# Reshaping a minibinder for a DUF1064 protein

The target is a DUF1064 domain-containing protein from *Lacticaseibacillus paracasei*.

Target sequence: MLIRNKSQKVTIQESFEILSAFKINGKRYSARRYTPDYCFYDGDELTKVVDVKGGDATLTTDARLRMLLFMIRYKIPVTIARYDYHTGLFTEEQL

Starting minibinder: MKKLERILVRYPPAFRRRLKRVVDERRRRGGSSAVAKKIFTEEDLERLIAEIRREDPEAFKRQ

Predicted starting complex, target first:
Amino acid sequence: MLIRNKSQKVTIQESFEILSAFKINGKRYSARRYTPDYCFYDGDELTKVVDVKGGDATLTTDARLRMLLFMIRYKIPVTIARYDYHTGLFTEEQL
Amino acid sequence: MKKLERILVRYPPAFRRRLKRVVDERRRRGGSSAVAKKIFTEEDLERLIAEIRREDPEAFKRQ
């Protein structure tokens, strides 16, 4: 009897809370969220999230911070898939 | 064994933008529930890609 891999599934534009709302000295601060382009699941287990970037697009400081907070909270690496318009190919790098 | 990953990173960023629009439209028509997350198998994704190719073939061009 052969053991089969779990089915892979993807969500598109799924949003994750990365910082809960809070108050300090009566002032309210809204929650912050991170929405990767793709989230890959093995069965029900989230295993990889991907953000797509075109060409030499720079990762803004805000985007980088949200990705770091996501990784701290969820323990899932963020992969940047960068599209090269010259070759038509993607390269992937872990943030 | 990561066929879904390869499928989604075969097409230029214009495709990603179109896909996002389609998904956003489905969420609006499906209601406002946060539980209404759409999970795509390989077959689901291939059908959606075929639909987008019919409606917006320009999204697949490397420009």
């Amino acid at each position: 009897m052969l053991i089969r891999n779990k089915s892979q599934k993807v969500t598109i534009q799924e949003s994750f809370e990365i910082l809960s709302a809070f108050k300090i000295n009566g002032k309210r601060y809204s929650a912050r969220r991170y929405t990767p382009d793709y989230c890959f699941y093995d069965g029900d287990e989230l295993t990889k999230v991907v953000d797509v970037k075109g060409g030499d697009a720079t990762l803004t400081t805000d985007a980088r911070l949200r990705m770091l907070l996501f990784m701290i909270r969820y323990k899932i690496p963020v992969t940047i898939a960068r599209y090269d318009y010259h070759t038509g190919l993607f390269t992937e790098e872990q943030l | 064994m990561k066929k879904l990953e390869r499928i989604l990173v075969r097409y230029p960023p214009a495709f990603r933008r179109r896909l996002k629009r389609v998904v956003d439209e489905r969420r609006r028509r499906g209601g406002s529930s946060a539980v209404a997350k759409k999970i795509f198998t390989e077959e689901d994704l291939e059908r959606l890609i075929a639909e987008i190719r019919r409606e917006d073939p320009e999204a697949f061009k490397r420009q």

Every structure here is computed, and every effect comes from comparing predicted interfaces rather than from measurement.

## 1. What happens with glutamate 5 to alanine, arginine 18 to lysine and arginine 62 to proline?

Together, these replacements are predicted to diminish binding. In the starting binder, Glu5 forms a salt bridge with the target's Lys48 and a hydrogen bond with its Gln8. Binder Arg62 lies against target Tyr83, Tyr85 and Thr87, while Arg18 has no lasting partner. The variant cannot be placed reliably on the target, and no single replacement can be blamed. The starting design remains the template, the best design so far, on which the next round builds.

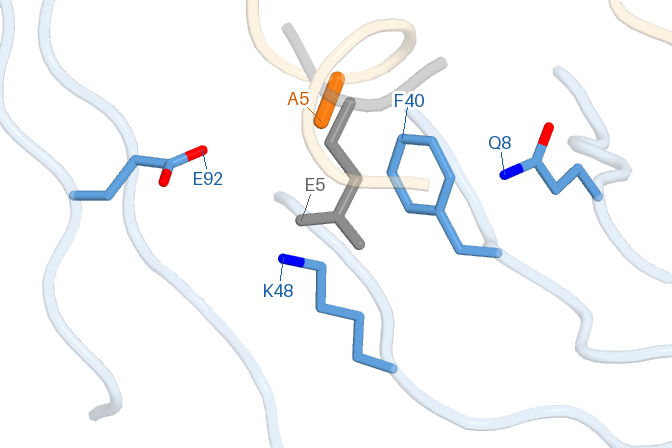
Glutamate 5 to alanine near target Gln8, Phe40 and Lys48, with the old side chain gray, the new one orange and target residues blue. The close-ups each come from a single predicted structure, whose polar contacts are dashed; some don't hold up in repeat predictions, and the text doesn't count them.

## 2. How does lysine 20 to threonine fare?

Computed binding goes up. Both side chains rest against the target's Gln13 from the binder's second helix, so the contacts do not explain the gain. Thr20 joins the template.

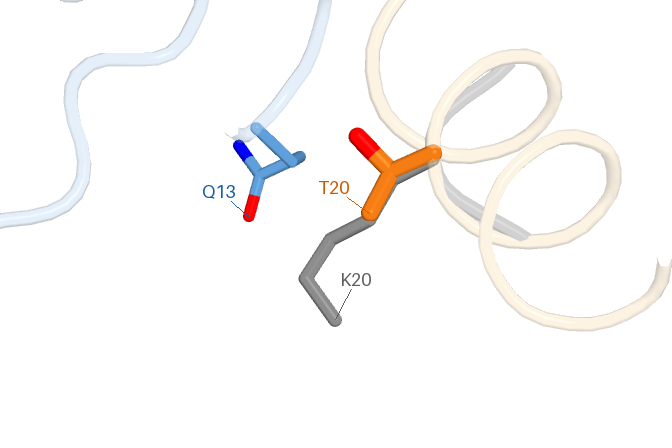
Lysine 20 to threonine beside target Gln13.

## 3. What does leucine 19 to histidine do?

It is predicted to be severely damaging. Leu19, also on the second helix, nestles against the target's Ile12 and Tyr38, and with histidine no dependable bound arrangement emerges. A polar ring probably suits this greasy patch poorly. Leucine stays.

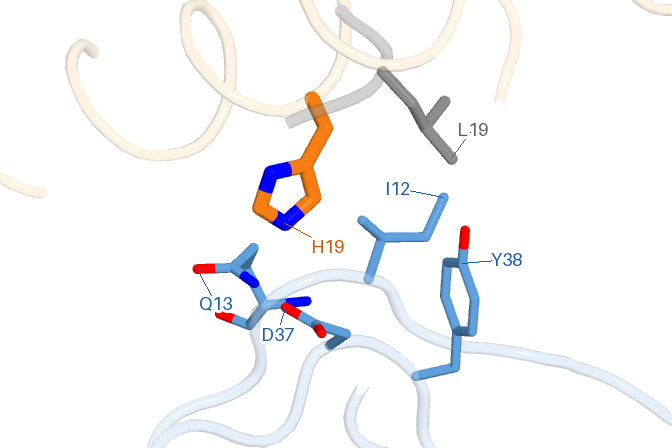
Leucine 19 to histidine, overlaid on the template's pose, near target Ile12 and Tyr38.

## 4. What about arginine 62 to proline alone?

The replacement is predicted to be tolerated, without a gain. In this template, Arg62 in the binder's tail hydrogen-bonds to the backbone of target His86 and touches Thr87 and Gly88. Proline gives these up and leans on target Tyr83. That hints that the loss in round 1 came from elsewhere, plausibly from removing Glu5. The template keeps arginine.

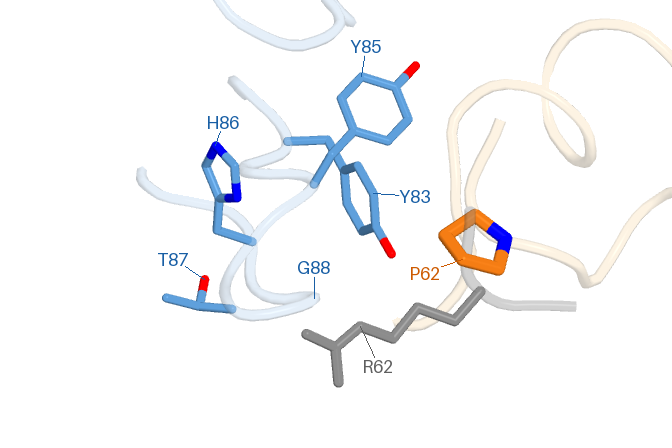
Arginine 62 to proline near target Tyr83, His86, Thr87 and Gly88.

## 5. What follows from leucine 4 to tyrosine?

Computed binding goes down sharply. Leu4, on the binder's first helix, fits among the target's Gln8, Lys9, Val10 and Phe40. The tyrosine variant has no trustworthy docked position, suggesting that the site cannot accommodate a long ring with a polar tip. The replacement is dropped.

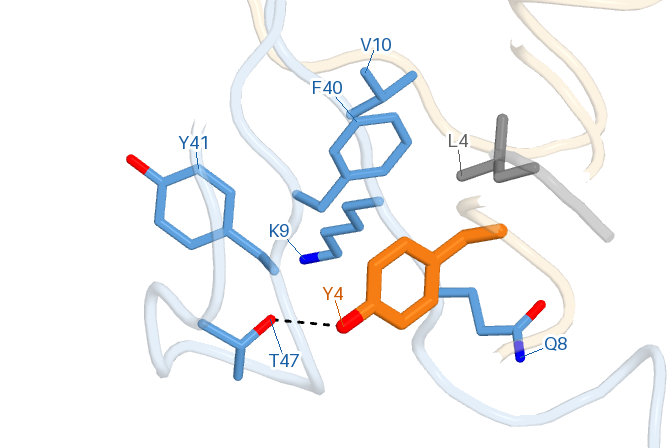
Leucine 4 to tyrosine among target Gln8, Lys9, Val10 and Phe40.

## 6. How does arginine 16 to histidine compare?

This variant is a far better predicted binder. On the second helix, Arg16 pairs with the target's Asp37 and touches its Val52. Histidine gives up the salt bridge, keeps Val52, and both presses against and hydrogen-bonds to target Tyr38. Nearby, binder Pro13 now reaches target Gly54, and binder Asp24 meets target Gln13, although Leu8 and Arg62 lose some contact.

A compact ring that combines packing with a hydrogen bond seems to suit this spot better than a flexible, charged chain. His16 enters the template.

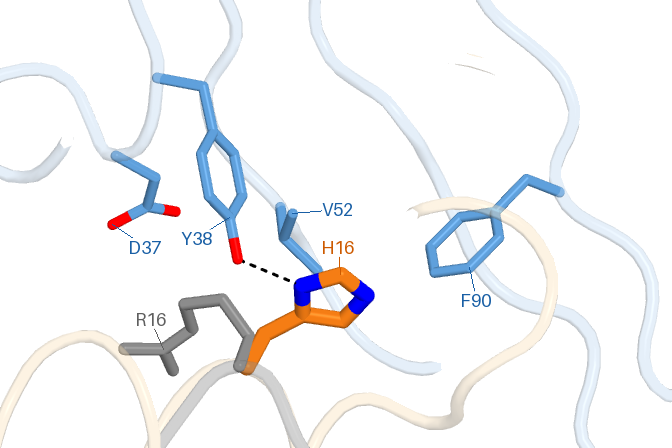
Arginine 16 to histidine with target Asp37, Tyr38 and Val52.

## 7. What does threonine 20 to lysine do alongside His16?

Computed binding holds steady. Thr20 now touches the target's Ile12, Gln13 and Asp37, whereas lysine loses Ile12 and forms a salt bridge with Asp37. Perhaps lysine was a handicap earlier because the similarly charged Arg16 sat one helical turn away and already engaged that aspartate. Threonine remains.

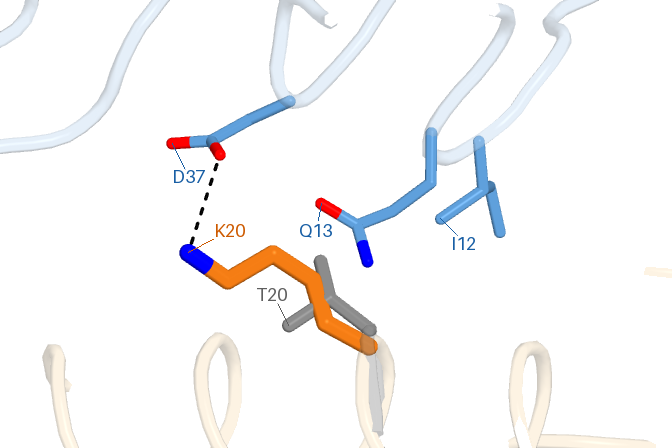
Threonine 20 to lysine near target Ile12, Gln13 and Asp37.

## 8. What comes of arginine 54 to lysine?

The replacement is predicted to be neutral. Neither side chain makes sustained contact with the target from this position on the third helix, and the positive charge is preserved. The template is unchanged.

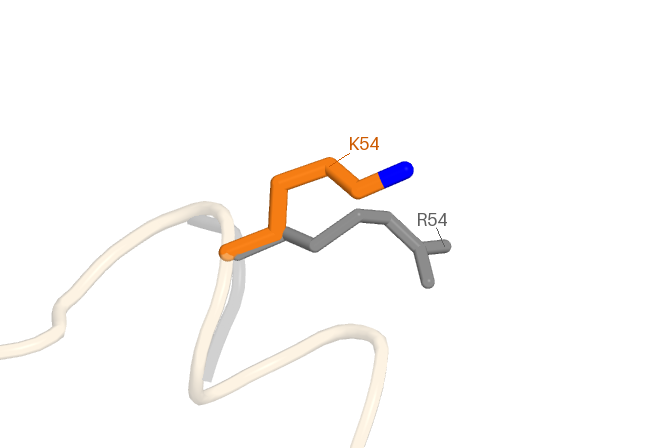
Arginine 54 to lysine, with no target residue close enough to draw.

## 9. How does lysine 37 to leucine turn out?

Predicted binding is about the same. From a binder loop, Lys37 forms a salt bridge with the target's Glu14 and a hydrogen bond with its Tyr41. Leucine loses both bonds but still touches target Thr11 and Glu14, so those polar links appear dispensable. With nothing gained, Lys37 stays.

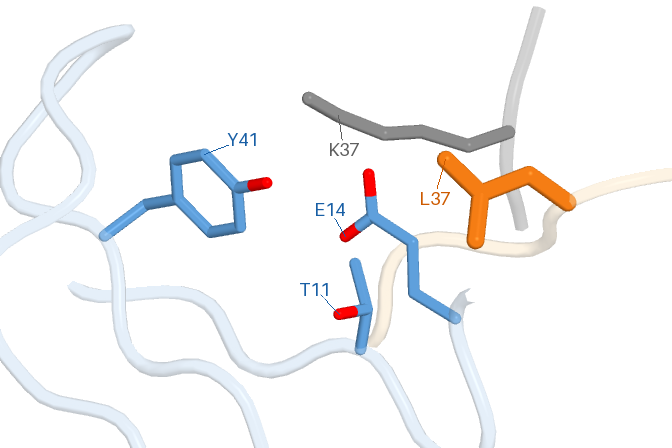
Lysine 37 to leucine beside target Thr11, Glu14 and Tyr41.

## 10. What is the effect of leucine 4 to glutamine?

The result is a much poorer predicted binder. The binder adopts a different pose, with residue 4 leaving the target's Gln8, Lys9 and Val10 for its Glu93. Glutamine is close to leucine in size but polar, so together with round 5 this suggests that the site needs both moderate size and nonpolar character. Leu4 is retained.

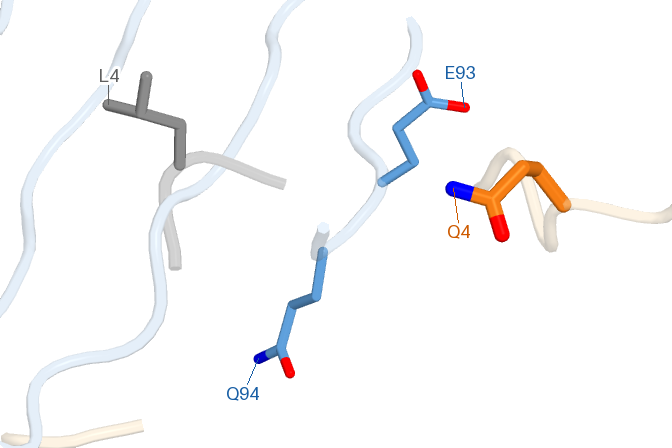
Leucine 4 to glutamine near target Glu93 and Gln94, with the old binder overlaid on the new pose.

## 11. What happens with valine 9 to leucine?

It is predicted to boost binding. Val9, on the first helix, touches the target's Phe90, and leucine extends to its Ala81 as well. Binder Leu45 also meets target Val10, while the hydrogen bonds from binder Leu4 and Glu5 to target Gln8 disappear. The extra nonpolar contact apparently outweighs that loss, and Leu9 is carried forward.

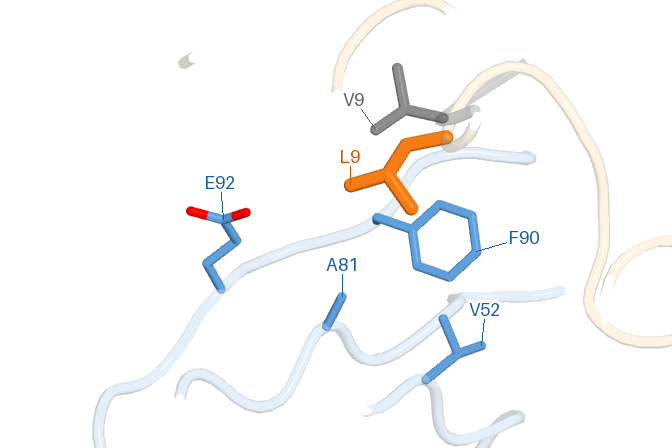
Valine 9 to leucine with target Ala81 and Phe90.

## 12. How does threonine 20 to lysine fare with Leu9 present?

Computed binding is essentially unchanged. Lysine keeps threonine's contact with target Gln13 and again pairs with target Asp37, while binder Leu45 slips off target Val10. A new salt bridge need not help, possibly because charged groups must shed water to form it. The template keeps Thr20.

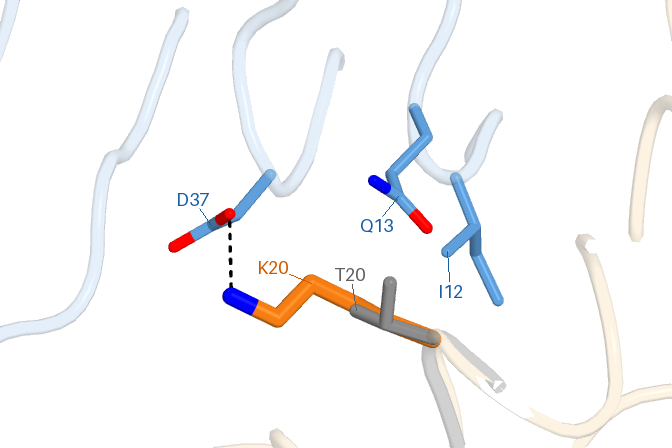
Threonine 20 to lysine beside target Gln13 and Asp37.

## 13. What does leucine 8 to phenylalanine do?

It is predicted to diminish binding greatly. Leu8, on the first helix, sits against the target's Tyr38 and Phe40. Phenylalanine keeps both and adds target Val10, but the neighbouring binder Leu9 loses target Ala81. The contacts alone hardly explain so large a drop, though the bulkier ring may disturb how the helix seats. Leucine stays.

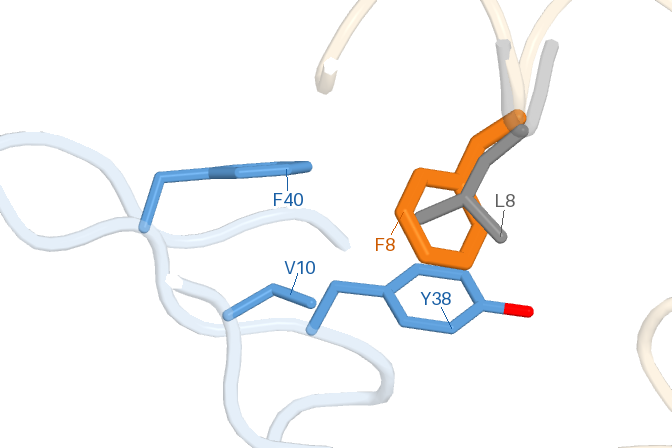
Leucine 8 to phenylalanine among target Val10, Tyr38 and Phe40.

## 14. What about leucine 8 to tryptophan, aspartate 24 to glutamate and glutamine 63 to lysine?

Computed binding goes down steeply. Trp8 hydrogen-bonds to the target's Tyr38 and reaches its Ile12, but leaves its Phe40, and binder Leu4 loses target Val10 and Phe40. Before and after, binder residues 24 and 63 only graze target Gln13 and Tyr85, respectively. Given round 13, crowding at position 8 is the likeliest cause, though tryptophan is not tested alone. None of the three is kept.

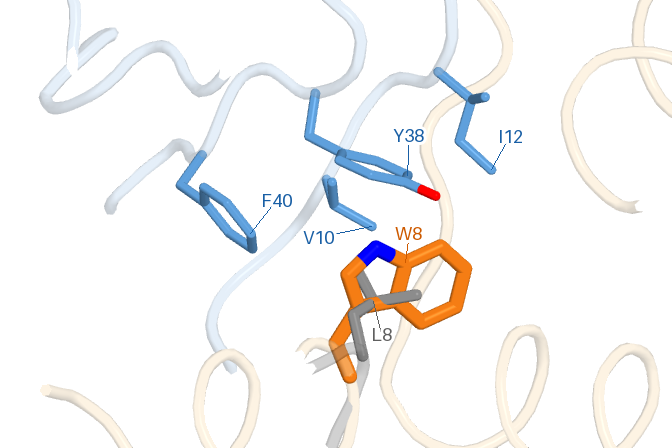
Leucine 8 to tryptophan with target Val10, Ile12, Tyr38 and Phe40.

## 15. How does arginine 62 to proline behave in the current template?

Once more it is predicted to be tolerated, with no advantage. Arg62 here touches the target's Tyr83, Tyr85 and Gly88 and hydrogen-bonds to the backbone of its Thr87. Proline retains only Tyr83, which suggests that the arginine's shifting contacts add little. The template stands.

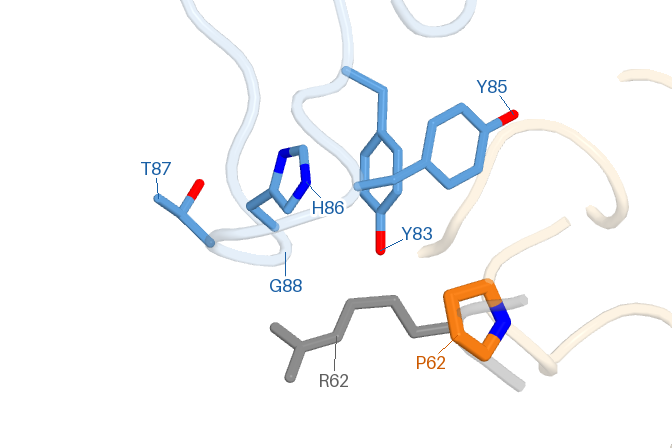
Arginine 62 to proline near target Tyr83, Tyr85, Thr87 and Gly88.

## 16. What follows from lysine 37 to arginine?

The variant is a comparable predicted binder. Arginine preserves the salt bridge with the target's Glu14 but lets go of its Thr11 and Tyr41. As in round 9, this loop position seems permissive, and lysine remains.

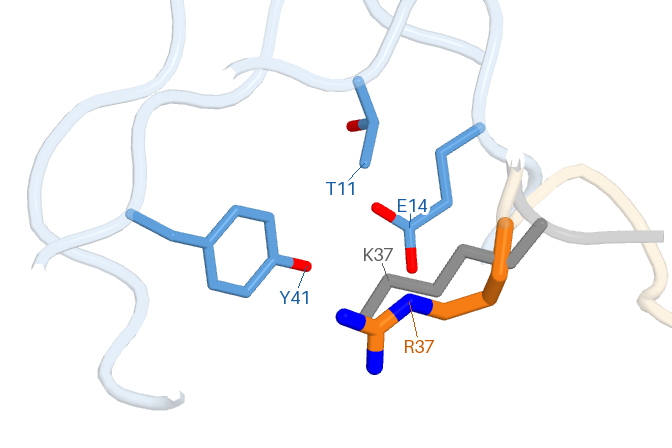
Lysine 37 to arginine beside target Thr11, Glu14 and Tyr41.

## 17. What comes of lysine 2 to serine, valine 23 to methionine and lysine 38 to glycine?

The combination is predicted to be advantageous. Binder residue 2 merely brushes the target in either form, and Met23 on the second helix lies against target Ile12, as valine does. In the binder's loop, Lys38 only skims the surface, whereas Gly38 forms a backbone-to-backbone hydrogen bond with that same Ile12. Meanwhile, binder Lys37 and Leu45 stop resting against target Glu14 and Val10, respectively.

Glycine's flexibility may let the loop align with the target's strand, but no variant separates the three effects. All three pass into the template.

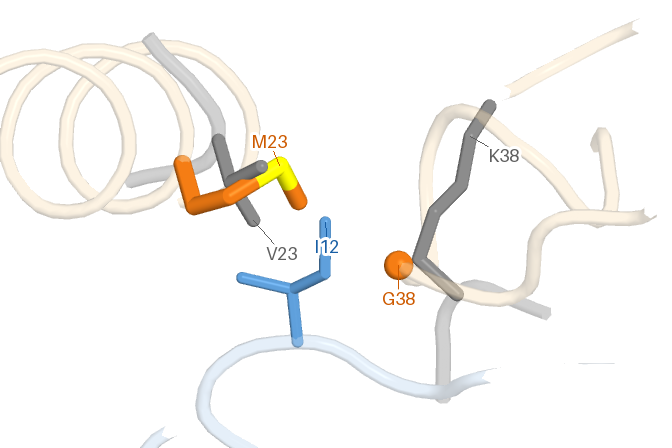
Lysine 38 to glycine and valine 23 to methionine around target Ile12.

## 18. What is the effect of proline 13 to phenylalanine?

Computed binding stays level. Pro13, at the start of the second helix, touches the target's Gly54, Tyr83 and Tyr85. Phenylalanine adds target Val52 and Lys53, while binder Arg62 loses target Tyr83. Covering more surface brings no evident benefit here, so proline is kept.

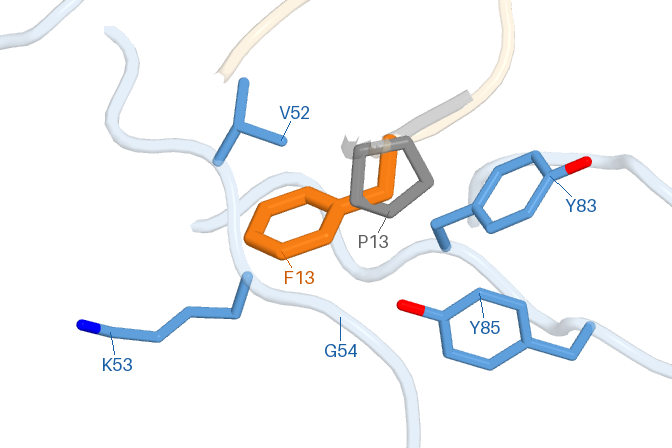
Proline 13 to phenylalanine with target Val52, Lys53, Gly54, Tyr83 and Tyr85.

## What this target wants from a binder

The best design overall is the template from round 17, a far better predicted binder than the start. It carries Ser2, Leu9, His16, Thr20, Met23 and Gly38.

Final sequence: MSKLERILLRYPPAFHRRLTRVMDERRRRGGSSAVAKGIFTEEDLERLIAEIRREDPEAFKRQ

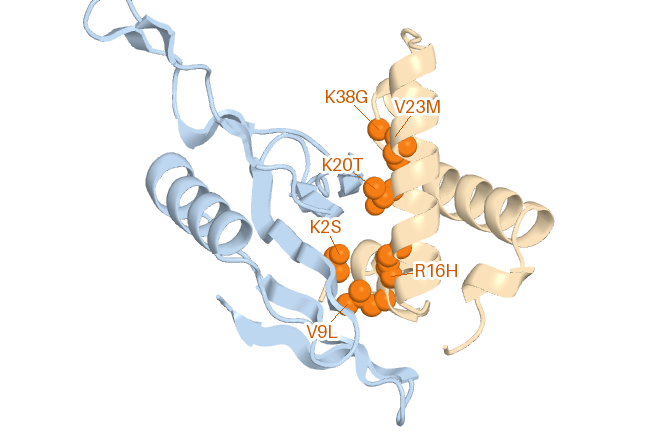
The final complex, with the target pale blue, the binder pale orange and side chains that differ from the start as orange spheres.

The predictions favor medium-sized aliphatic side chains against the target's nonpolar strand surface. Binder Leu4, Leu8 and Leu19 cover target Val10, Ile12, Tyr38 and Phe40, and leucine at binder position 9 reaches target Ala81 and Phe90. At position 16, they strongly prefer a histidine that hydrogen-bonds to target Tyr38 over a salt-bridging arginine.

Around this core, the modelled binder holds the backbone of target Val10, Ile12 and Gln13 through its own Gly38 and Phe40 backbones and its Arg27 side chain, while binder Glu5 pairs with target Lys48. These links look worth preserving, although none is tested in isolation. Binder positions 13, 37, 54 and 62 accept the alternatives tried, as does position 20 once His16 is present.

The predictions argue against glutamine or tyrosine at position 4, large aromatic rings at position 8 and histidine at position 19. They favor a snug nonpolar fit at those sites, and give little reward for extra bulk or salt bridges at the rim.